# Fitting a minibinder to an acidic stretch of β-sheet

A greasy patch surrounded by acids poses an awkward chemical problem. Covering the patch pushes water away from nearby carboxylates, which then need other partners. The site here, on a DUF3261 domain-containing protein from Halioglobus, was such a surface: mostly β-strands, with valines and aromatic rings lying among glutamates.

Target sequence: MTHCFQSFLRCLTLVLFAAQTQAHPSHTSFAEIGWAESGEQLEVALRVIPEDLEEVLALQQGRAVTLMDSPAVQSMVHTWLSEEFRVYAGDSLLPIALVGMELESYRASWLFFTVNASPDEKLTLQNRILIRHNSAARARVQINTVQRLWQPANDRMTFTDEHPQSLWVPQQ

Starting binder, 82 residues: RYEGKEEAAEKVADIVEKSNSPFVRRFLERLGISKDELKEKLFAVVSDDDDVDEDERPVAKFMLRFLTRYYGGEDFDDFDDF

This is the structural model for those sequences.
Amino acid sequence: MTHCFQSFLRCLTLVLFAAQTQAHPSHTSFAEIGWAESGEQLEVALRVIPEDLEEVLALQQGRAVTLMDSPAVQSMVHTWLSEEFRVYAGDSLLPIALVGMELESYRASWLFFTVNASPDEKLTLQNRILIRHNSAARARVQINTVQRLWQPANDRMTFTDEHPQSLWVPQQ
Amino acid sequence: RYEGKEEAAEKVADIVEKSNSPFVRRFLERLGISKDELKEKLFAVVSDDDDVDEDERPVAKFMLRFLTRYYGGEDFDDFDDF
Repeated sequence: MTHCFQSFLRCLTLVLFAAQTQAHPSHTSFAEIGWAESGEQLEVALRVIPEDLEEVLALQQGRAVTLMDSPAVQSMVHTWLSEEFRVYAGDSLLPIALVGMELESYRASWLFFTVNASPDEKLTLQNRILIRHNSAARARVQINTVQRLWQPANDRMTFTDEHPQSLWVPQQ
Repeated sequence: RYEGKEEAAEKVADIVEKSNSPFVRRFLERLGISKDELKEKLFAVVSDDDDVDEDERPVAKFMLRFLTRYYGGEDFDDFDDF
């Protein structure tokens, strides 16, 4: 009896130790998306980690970037969003307009933008925010979540390197 | 001059009251306030009221300037002077 119990405890300890050595750090983004009153635009409030945003912009510019609400940073962010947050109607990439940024907190950067889209169209969201940046060079798992405000609060979407897109069909 | 700003504030207040916009939702969360309180702060800033908390005034001005410009368009450009 004692020998079987000791062998079981040793096996259990090894399993727990191995599981801990497989953990990878993760970073997240979060977006809330709603339809504008006009019904001709999506409104997006996107939260990212400020250091991740500074790093990716610095790599794009080849130099350090300090986050501030300036025309230069607005242009860099608009370009970056257009590459990593893509909404398609069929094969057509829909344009983004950056309408504001909240950059004062070191804990979160908030980006406010619109996408010219219609609720009557079948849409594809490709959300690759920071996926390449964090997974390739920094060995971090990027997890992007989206809440569509016309859906129930428990219907959050998750985007990863393995599942970077979602198809949205018009509601009846 | 005040007439234009008051009309703009009323339009923004109506939009805030009815809105499920992520922009409004973020600002309510950032300030820790209700929709009614946000509308009151909008009218206080438009009226140049000194009752706005000085620690929150720069953030409140930014968020209300954003809402007025975004929802009001060109007619509300005068709110840049908040």

The binder met the site mainly through its second and fourth helices and the loop leading into the second. Each variant was compared with the parent, the best design up to that point. All structures and outcomes here were computed, and none was checked at the bench.

## 1. Position 22

Swapping proline 22 to leucine reduced predicted binding. At the start of the binder's second helix, Pro22 had rested against target Glu32, Glu43 and Leu149. Leucine reached target Ile33, Val44 and Ala45 but left Leu149, and binder Arg26 traded its salt bridge with target Glu102 for one with Glu32. Proline's compact, rigid ring suits the first turn of a helix, which may have mattered more than extra reach.

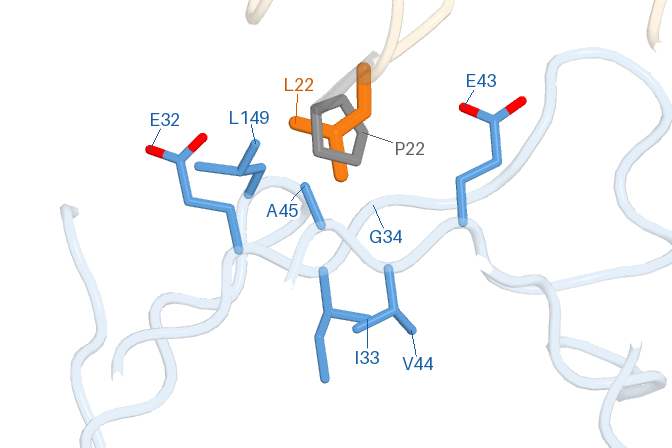
Proline 22 to leucine near target Glu32, Glu43 and Leu149, with the old side chain gray, the new one orange and target residues blue. In every panel, a dashed line is a polar contact in that particular model; the discussion ignores those that don't recur across predictions.

## 2. Positions 20, 21 and 26

Changing asparagine 20 to glutamine, serine 21 to aspartate and arginine 26 to asparagine was computed to be strongly unfavorable. In the parent, Asn20 had hydrogen-bonded to the backbone of target Leu149, Ser21 to target Glu43, and Arg26 had paired with target Glu102. The model found no reliable placement for the variant. An acid beside Glu43 and a lost positive charge were both plausible causes.

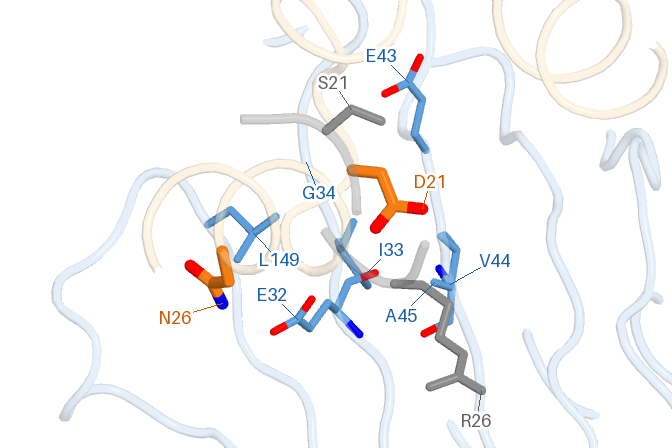
Arginine 26 to asparagine and serine 21 to aspartate, laid onto the parent's pose near target Glu32 and Glu43.

## 3. Positions 21, 23 and 70

With serine 21 to lysine, phenylalanine 23 to asparagine and tyrosine 70 to histidine, the design scored far below the parent. Binder Phe23 had covered target Glu43, Val44, Val99 and Phe112, while Tyr70, on the fourth helix, had lain against target Val99 and Thr114 and hydrogen-bonded to Glu43. Smaller, more polar residues probably left that surface poorly covered, though no dependable pose emerged to show it.

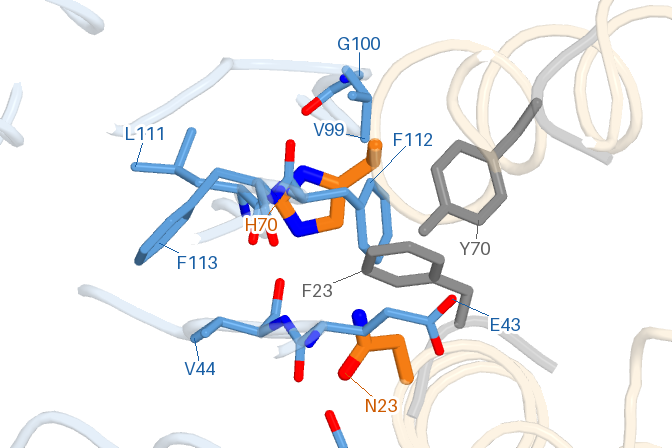
Tyrosine 70 to histidine and phenylalanine 23 to asparagine, overlaid on the parent's pose by target Glu43, Val99 and Phe112.

## 4. Positions 21, 23 and 26

Serine 21 to lysine, phenylalanine 23 to leucine and arginine 26 to valine made the design much less likely to bind, by the model. Its position on the target became uncertain. Leucine kept the greasiness of Phe23 without its flat face, and valine could neither pair with target Glu102 nor match arginine's reach along Trp110 and Phe112. The blame could not be assigned to one swap.

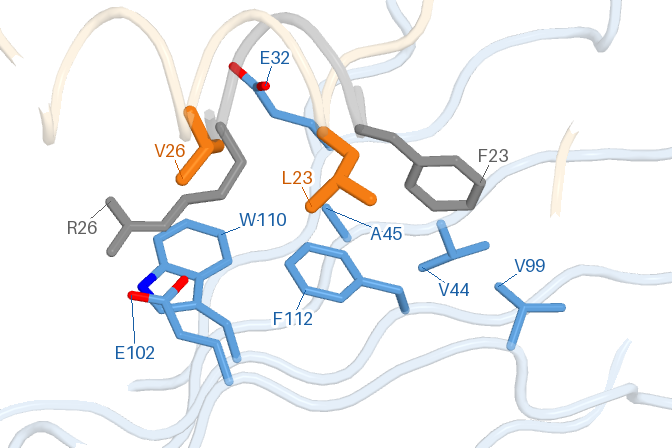
Phenylalanine 23 to leucine and arginine 26 to valine, placed on the parent's pose with target Glu102, Trp110 and Phe112.

## 5. Positions 23, 25 and 66

Swapping phenylalanine 23 to tryptophan, arginine 25 to lysine and phenylalanine 66 to tryptophan was predicted to destabilize the complex severely. No convincing pose remained, although each swap kept its chemical class. Binder Phe23 and Phe66 had shared target Val99 and Phe112, so larger rings may have crowded each other. Lysine also changed the shape of the group that had paired with target Glu32.

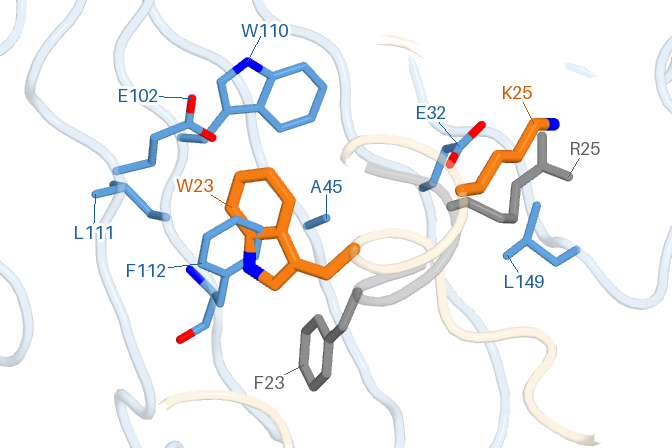
Phenylalanine 23 to tryptophan and arginine 25 to lysine, set on the parent's pose near target Glu32, Phe112 and Leu149.

## 6. Positions 23, 25 and 26

Predicted binding fell sharply with phenylalanine 23 to glutamate, arginine 25 to glutamate and arginine 26 to glutamine. The model could not settle on a pose. These swaps removed the partners of target Glu32 and Glu102 and put an acid where a ring had covered target Val44 and Val99. Repulsion from the acidic surface was a likely contributor.

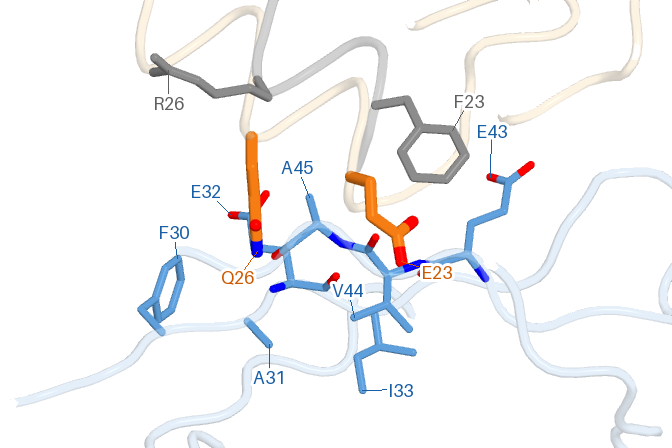
Phenylalanine 23 to glutamate and arginine 26 to glutamine, superimposed on the parent's pose beside target Glu32, Glu43 and Val44.

## 7. Position 25

On its own, arginine 25 to glutamine scored far below the parent. The arginine had formed a salt bridge with target Glu32 and leaned on target Leu149. Glutamine is shorter and neutral, but without a trustworthy pose it was unclear whether charge, packing or something else explained so large a drop.

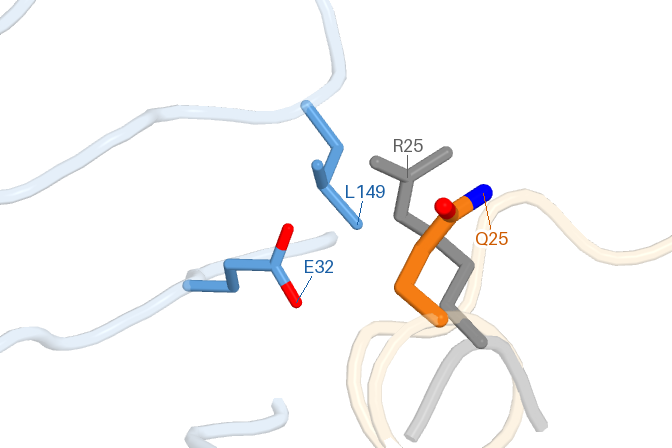
Arginine 25 to glutamine, with target Glu32 and Leu149.

## 8. Positions 63, 66 and 71

Methionine 63 to phenylalanine, phenylalanine 66 to tryptophan and tyrosine 71 to arginine, all on the fourth helix, together reduced predicted binding. Binder Phe66 had sat on target Val99, Gly100 and Phe112, whereas tryptophan only grazed Glu43. Position 63 had no steady target contact in either form, and position 71 lost its faint touch on Glu43. The lost packing at 66 was the most visible explanation, though that swap was not isolated.

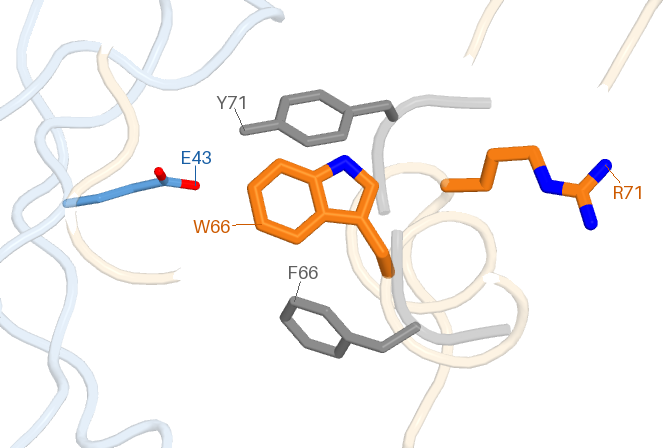
Phenylalanine 66 to tryptophan and tyrosine 71 to arginine near target Glu43, with the old binder laid onto the new pose.

## 9. Positions 18, 25 and 66

The combination of lysine 18 to methionine, arginine 25 to leucine and phenylalanine 66 to isoleucine was computed to be highly unfavorable. It yielded no credible pose. Lys18, on the first helix, had only brushed target Glu37, so the other swaps seemed likelier causes. Leucine offered target Glu32 no polar partner, and branched isoleucine may have fitted poorly over target Gly100.

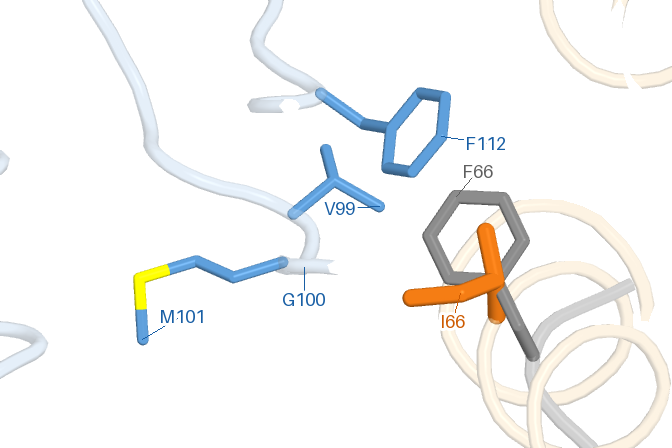
Phenylalanine 66 to isoleucine, with target Val99, Gly100, Met101 and Phe112.

## 10. Position 22

Proline 22 to asparagine left the design less likely to bind, by the model. Asparagine made hydrogen bonds to target Glu43 and the backbone of Trp35, but the binder shifted. Its Asn20 and Ser21 lost their hydrogen bonds, and its Arg25 came off target Leu149. The new bonds apparently did not repay the loss of the arrangement that proline had supported.

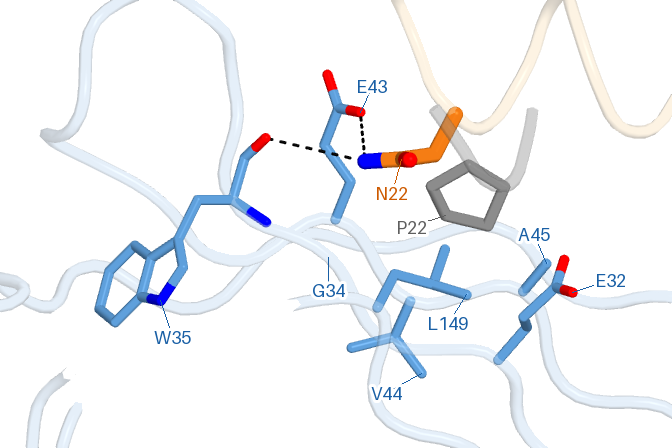
Proline 22 to asparagine among target Gly34, Trp35, Glu43 and Leu149.

## 11. Position 71

Predicted binding was essentially unchanged by tyrosine 71 to histidine. Tyrosine had made only glancing contact with target Glu43, and histidine made no steady contact, suggesting little was at stake here. The swap was not carried forward.

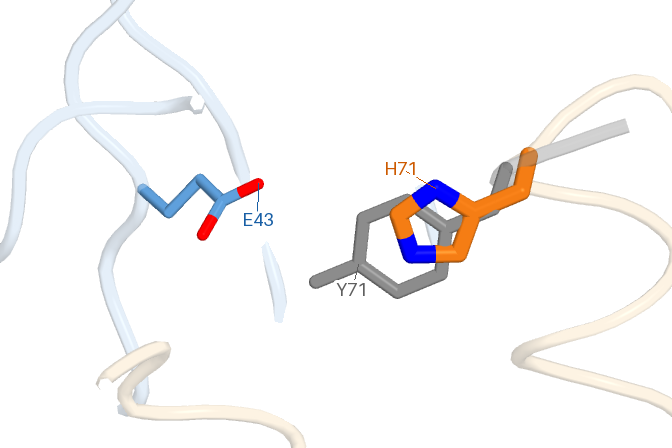
Tyrosine 71 to histidine, near target Glu43.

## 12. Position 27

Swapping phenylalanine 27 to tyrosine was predicted to destabilize the complex. From the second helix, Phe27 had packed against target Phe112, but tyrosine only skimmed that ring and Glu102. The added hydroxyl, which is costly to bury without a partner, may have drawn the ring away.

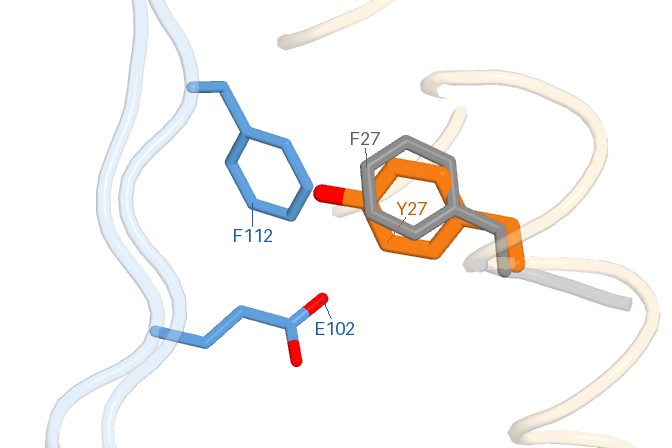
Phenylalanine 27 to tyrosine beside target Glu102 and Phe112.

## 13. Position 22

The swap of proline 22 to tyrosine greatly reduced predicted binding. The model no longer placed the binder with any certainty. Tyrosine gave up proline's backbone constraint, as leucine and asparagine had, and was probably also too bulky for the space by target Glu32, Glu43 and Leu149.

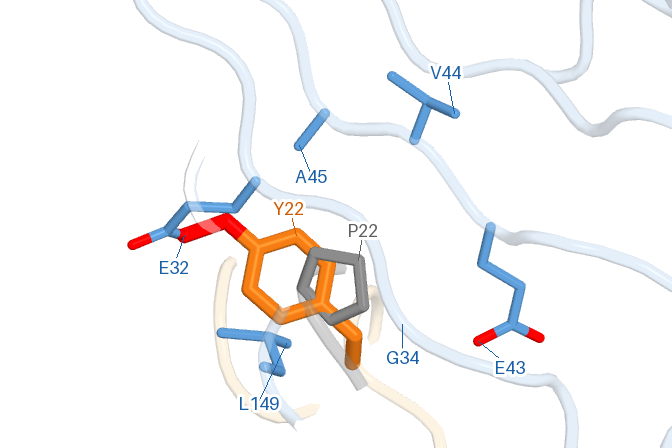
Proline 22 to tyrosine, with target Glu32, Glu43 and Leu149.

## 14. Position 27

Phenylalanine 27 to arginine scored below the parent. Arginine gained a salt bridge with target Glu102 but gave up the packing on Phe112, and binder Phe66 slipped off target Gly100. Since binder Arg26 and Arg30 already paired with Glu102, another positive charge probably added less than the ring had provided.

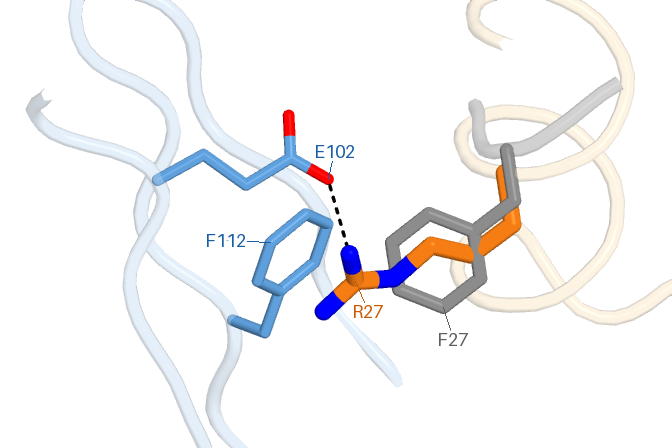
Phenylalanine 27 to arginine beside target Glu102 and Phe112.

## 15. Positions 23, 30 and 70

Phenylalanine 23 to leucine, arginine 30 to asparagine and tyrosine 70 to asparagine were together computed to be very unfavorable. No reliable pose was found. The variant lacked the rings at 23 and 70 that had covered target Glu43 and Val99, along with the charge at 30 that had paired with Glu102. Any of these losses could have contributed.

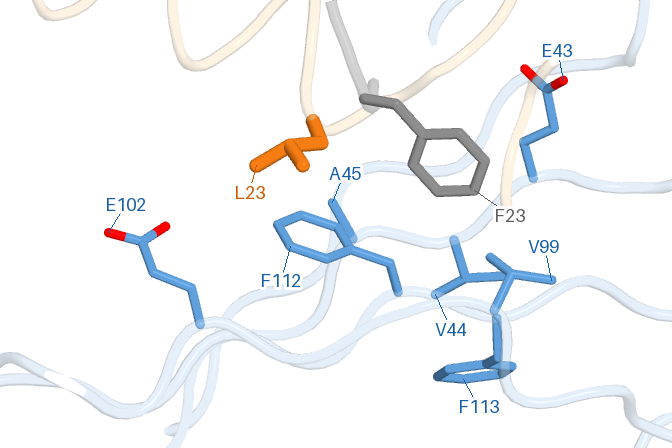
Phenylalanine 23 to leucine, laid onto the parent's pose by target Glu43, Val44, Val99 and Phe112.

## 16. Position 66

With phenylalanine 66 to alanine alone, the design was far less likely to bind, by the model. Its docking became uncertain. Target Gly100 has no side chain, so it leaves room for a ring to lie close to the strand between Val99 and Phe112. Alanine's methyl group presumably left that space empty.

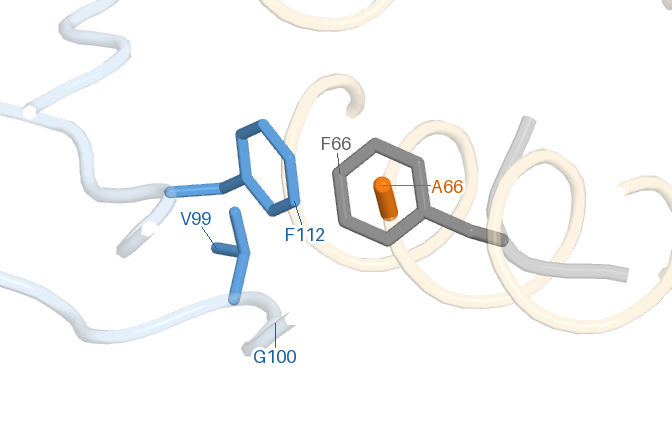
Phenylalanine 66 to alanine, overlaid on the parent's pose at target Val99, Gly100 and Phe112.

## 17. Positions 4, 13 and 25

Glycine 4 to serine, alanine 13 to valine and arginine 25 to histidine improved predicted binding. Histidine stayed against target Leu149 but lost the salt bridge with Glu32, so that bridge was dispensable in this setting. Binder Pro22 gained contact with target Ile33, and binder Phe62 with target Phe112. Ser4, in a loop, and Val13, in the first helix, made no steady target contact, though they might have acted through the fold. No single swap could take the credit, and all three passed into the new parent.

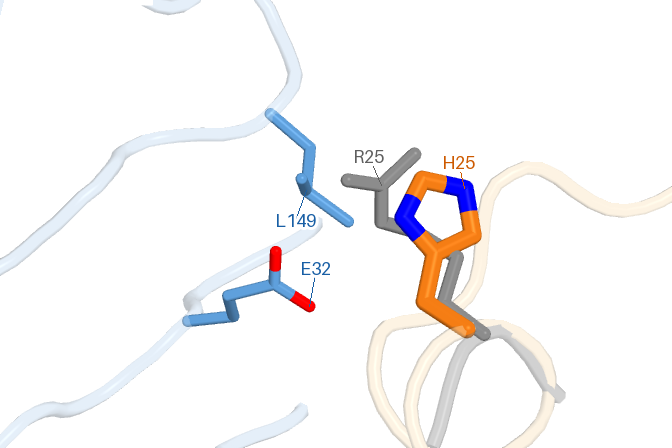
Arginine 25 to histidine, with target Glu32 and Leu149.

## 18. Position 59

Swapping valine 59 to lysine was predicted to stabilize the complex relative to that new parent. Valine, on the fourth helix, had made no steady target contact, and lysine only just reached target Glu102. Elsewhere, binder Asn20 gained a backbone hydrogen bond to target Glu37, and binder Pro22 moved from target Glu32, Ile33 and Val44 onto Gly34 and Trp35. Attraction to the acidic surface may have helped, although so light a touch did not fully explain the gain. The swap was kept.

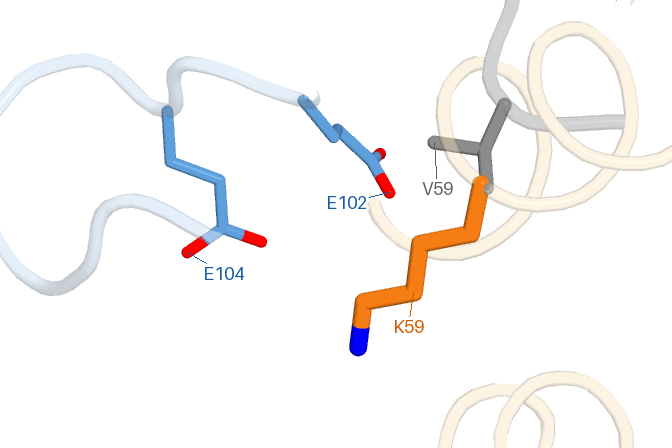
Valine 59 to lysine, near target Glu102 and Glu104.

## What this target wants from a binder

The best design carried Ser4, Val13, His25 and Lys59. It scored far above the starting binder, and its interface was modelled with confidence.

Final sequence: RYESKEEAAEKVVDIVEKSNSPFVHRFLERLGISKDELKEKLFAVVSDDDDVDEDERPKAKFMLRFLTRYYGGEDFDDFDDF

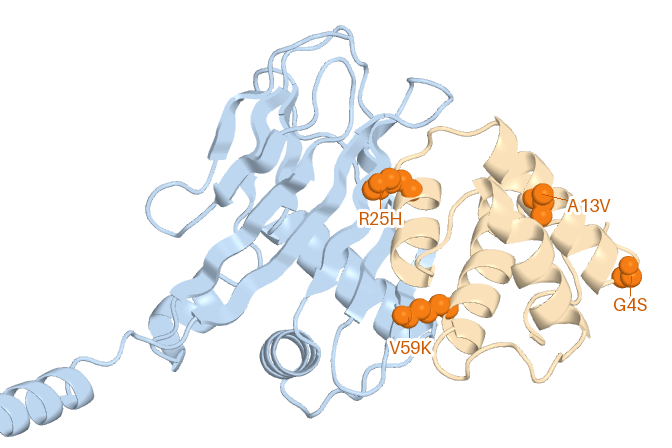
The whole final complex, with the target pale blue, the binder pale orange and side chains that differ from the start as orange spheres.

The predictions favored an aromatic core. Binder Phe23, Phe27, Phe62 and Phe66 gathered on target Phe112 and the strand from Val99 to Glu102, while binder Tyr70 covered target Val99 and Thr114 and hydrogen-bonded to Gln41 and Glu43. Single swaps supported phenylalanine at 27 and 66. The case for Phe23 and Tyr70 rested on contacts and combined swaps, and that for Phe62 on contacts alone.

Around that core, the predictions favored hydrogen-bond donors and positive charges facing the glutamates. In the final model, binder Ser21 bonded to target Glu43, His25 and Arg26 to Glu32, and Arg30 to Glu102, with Lys59 nearby. Both arginines also lay against target Trp110. Compact Pro22 began the second helix and outscored every replacement tried.

The predictions argued against shrinking or enlarging the core rings, putting glutamine at 25, and adding acids opposite this acidic surface, though the acids appeared only in combined swaps. Above all, they favored keeping the existing packing over trading it for a new hydrogen bond or salt bridge.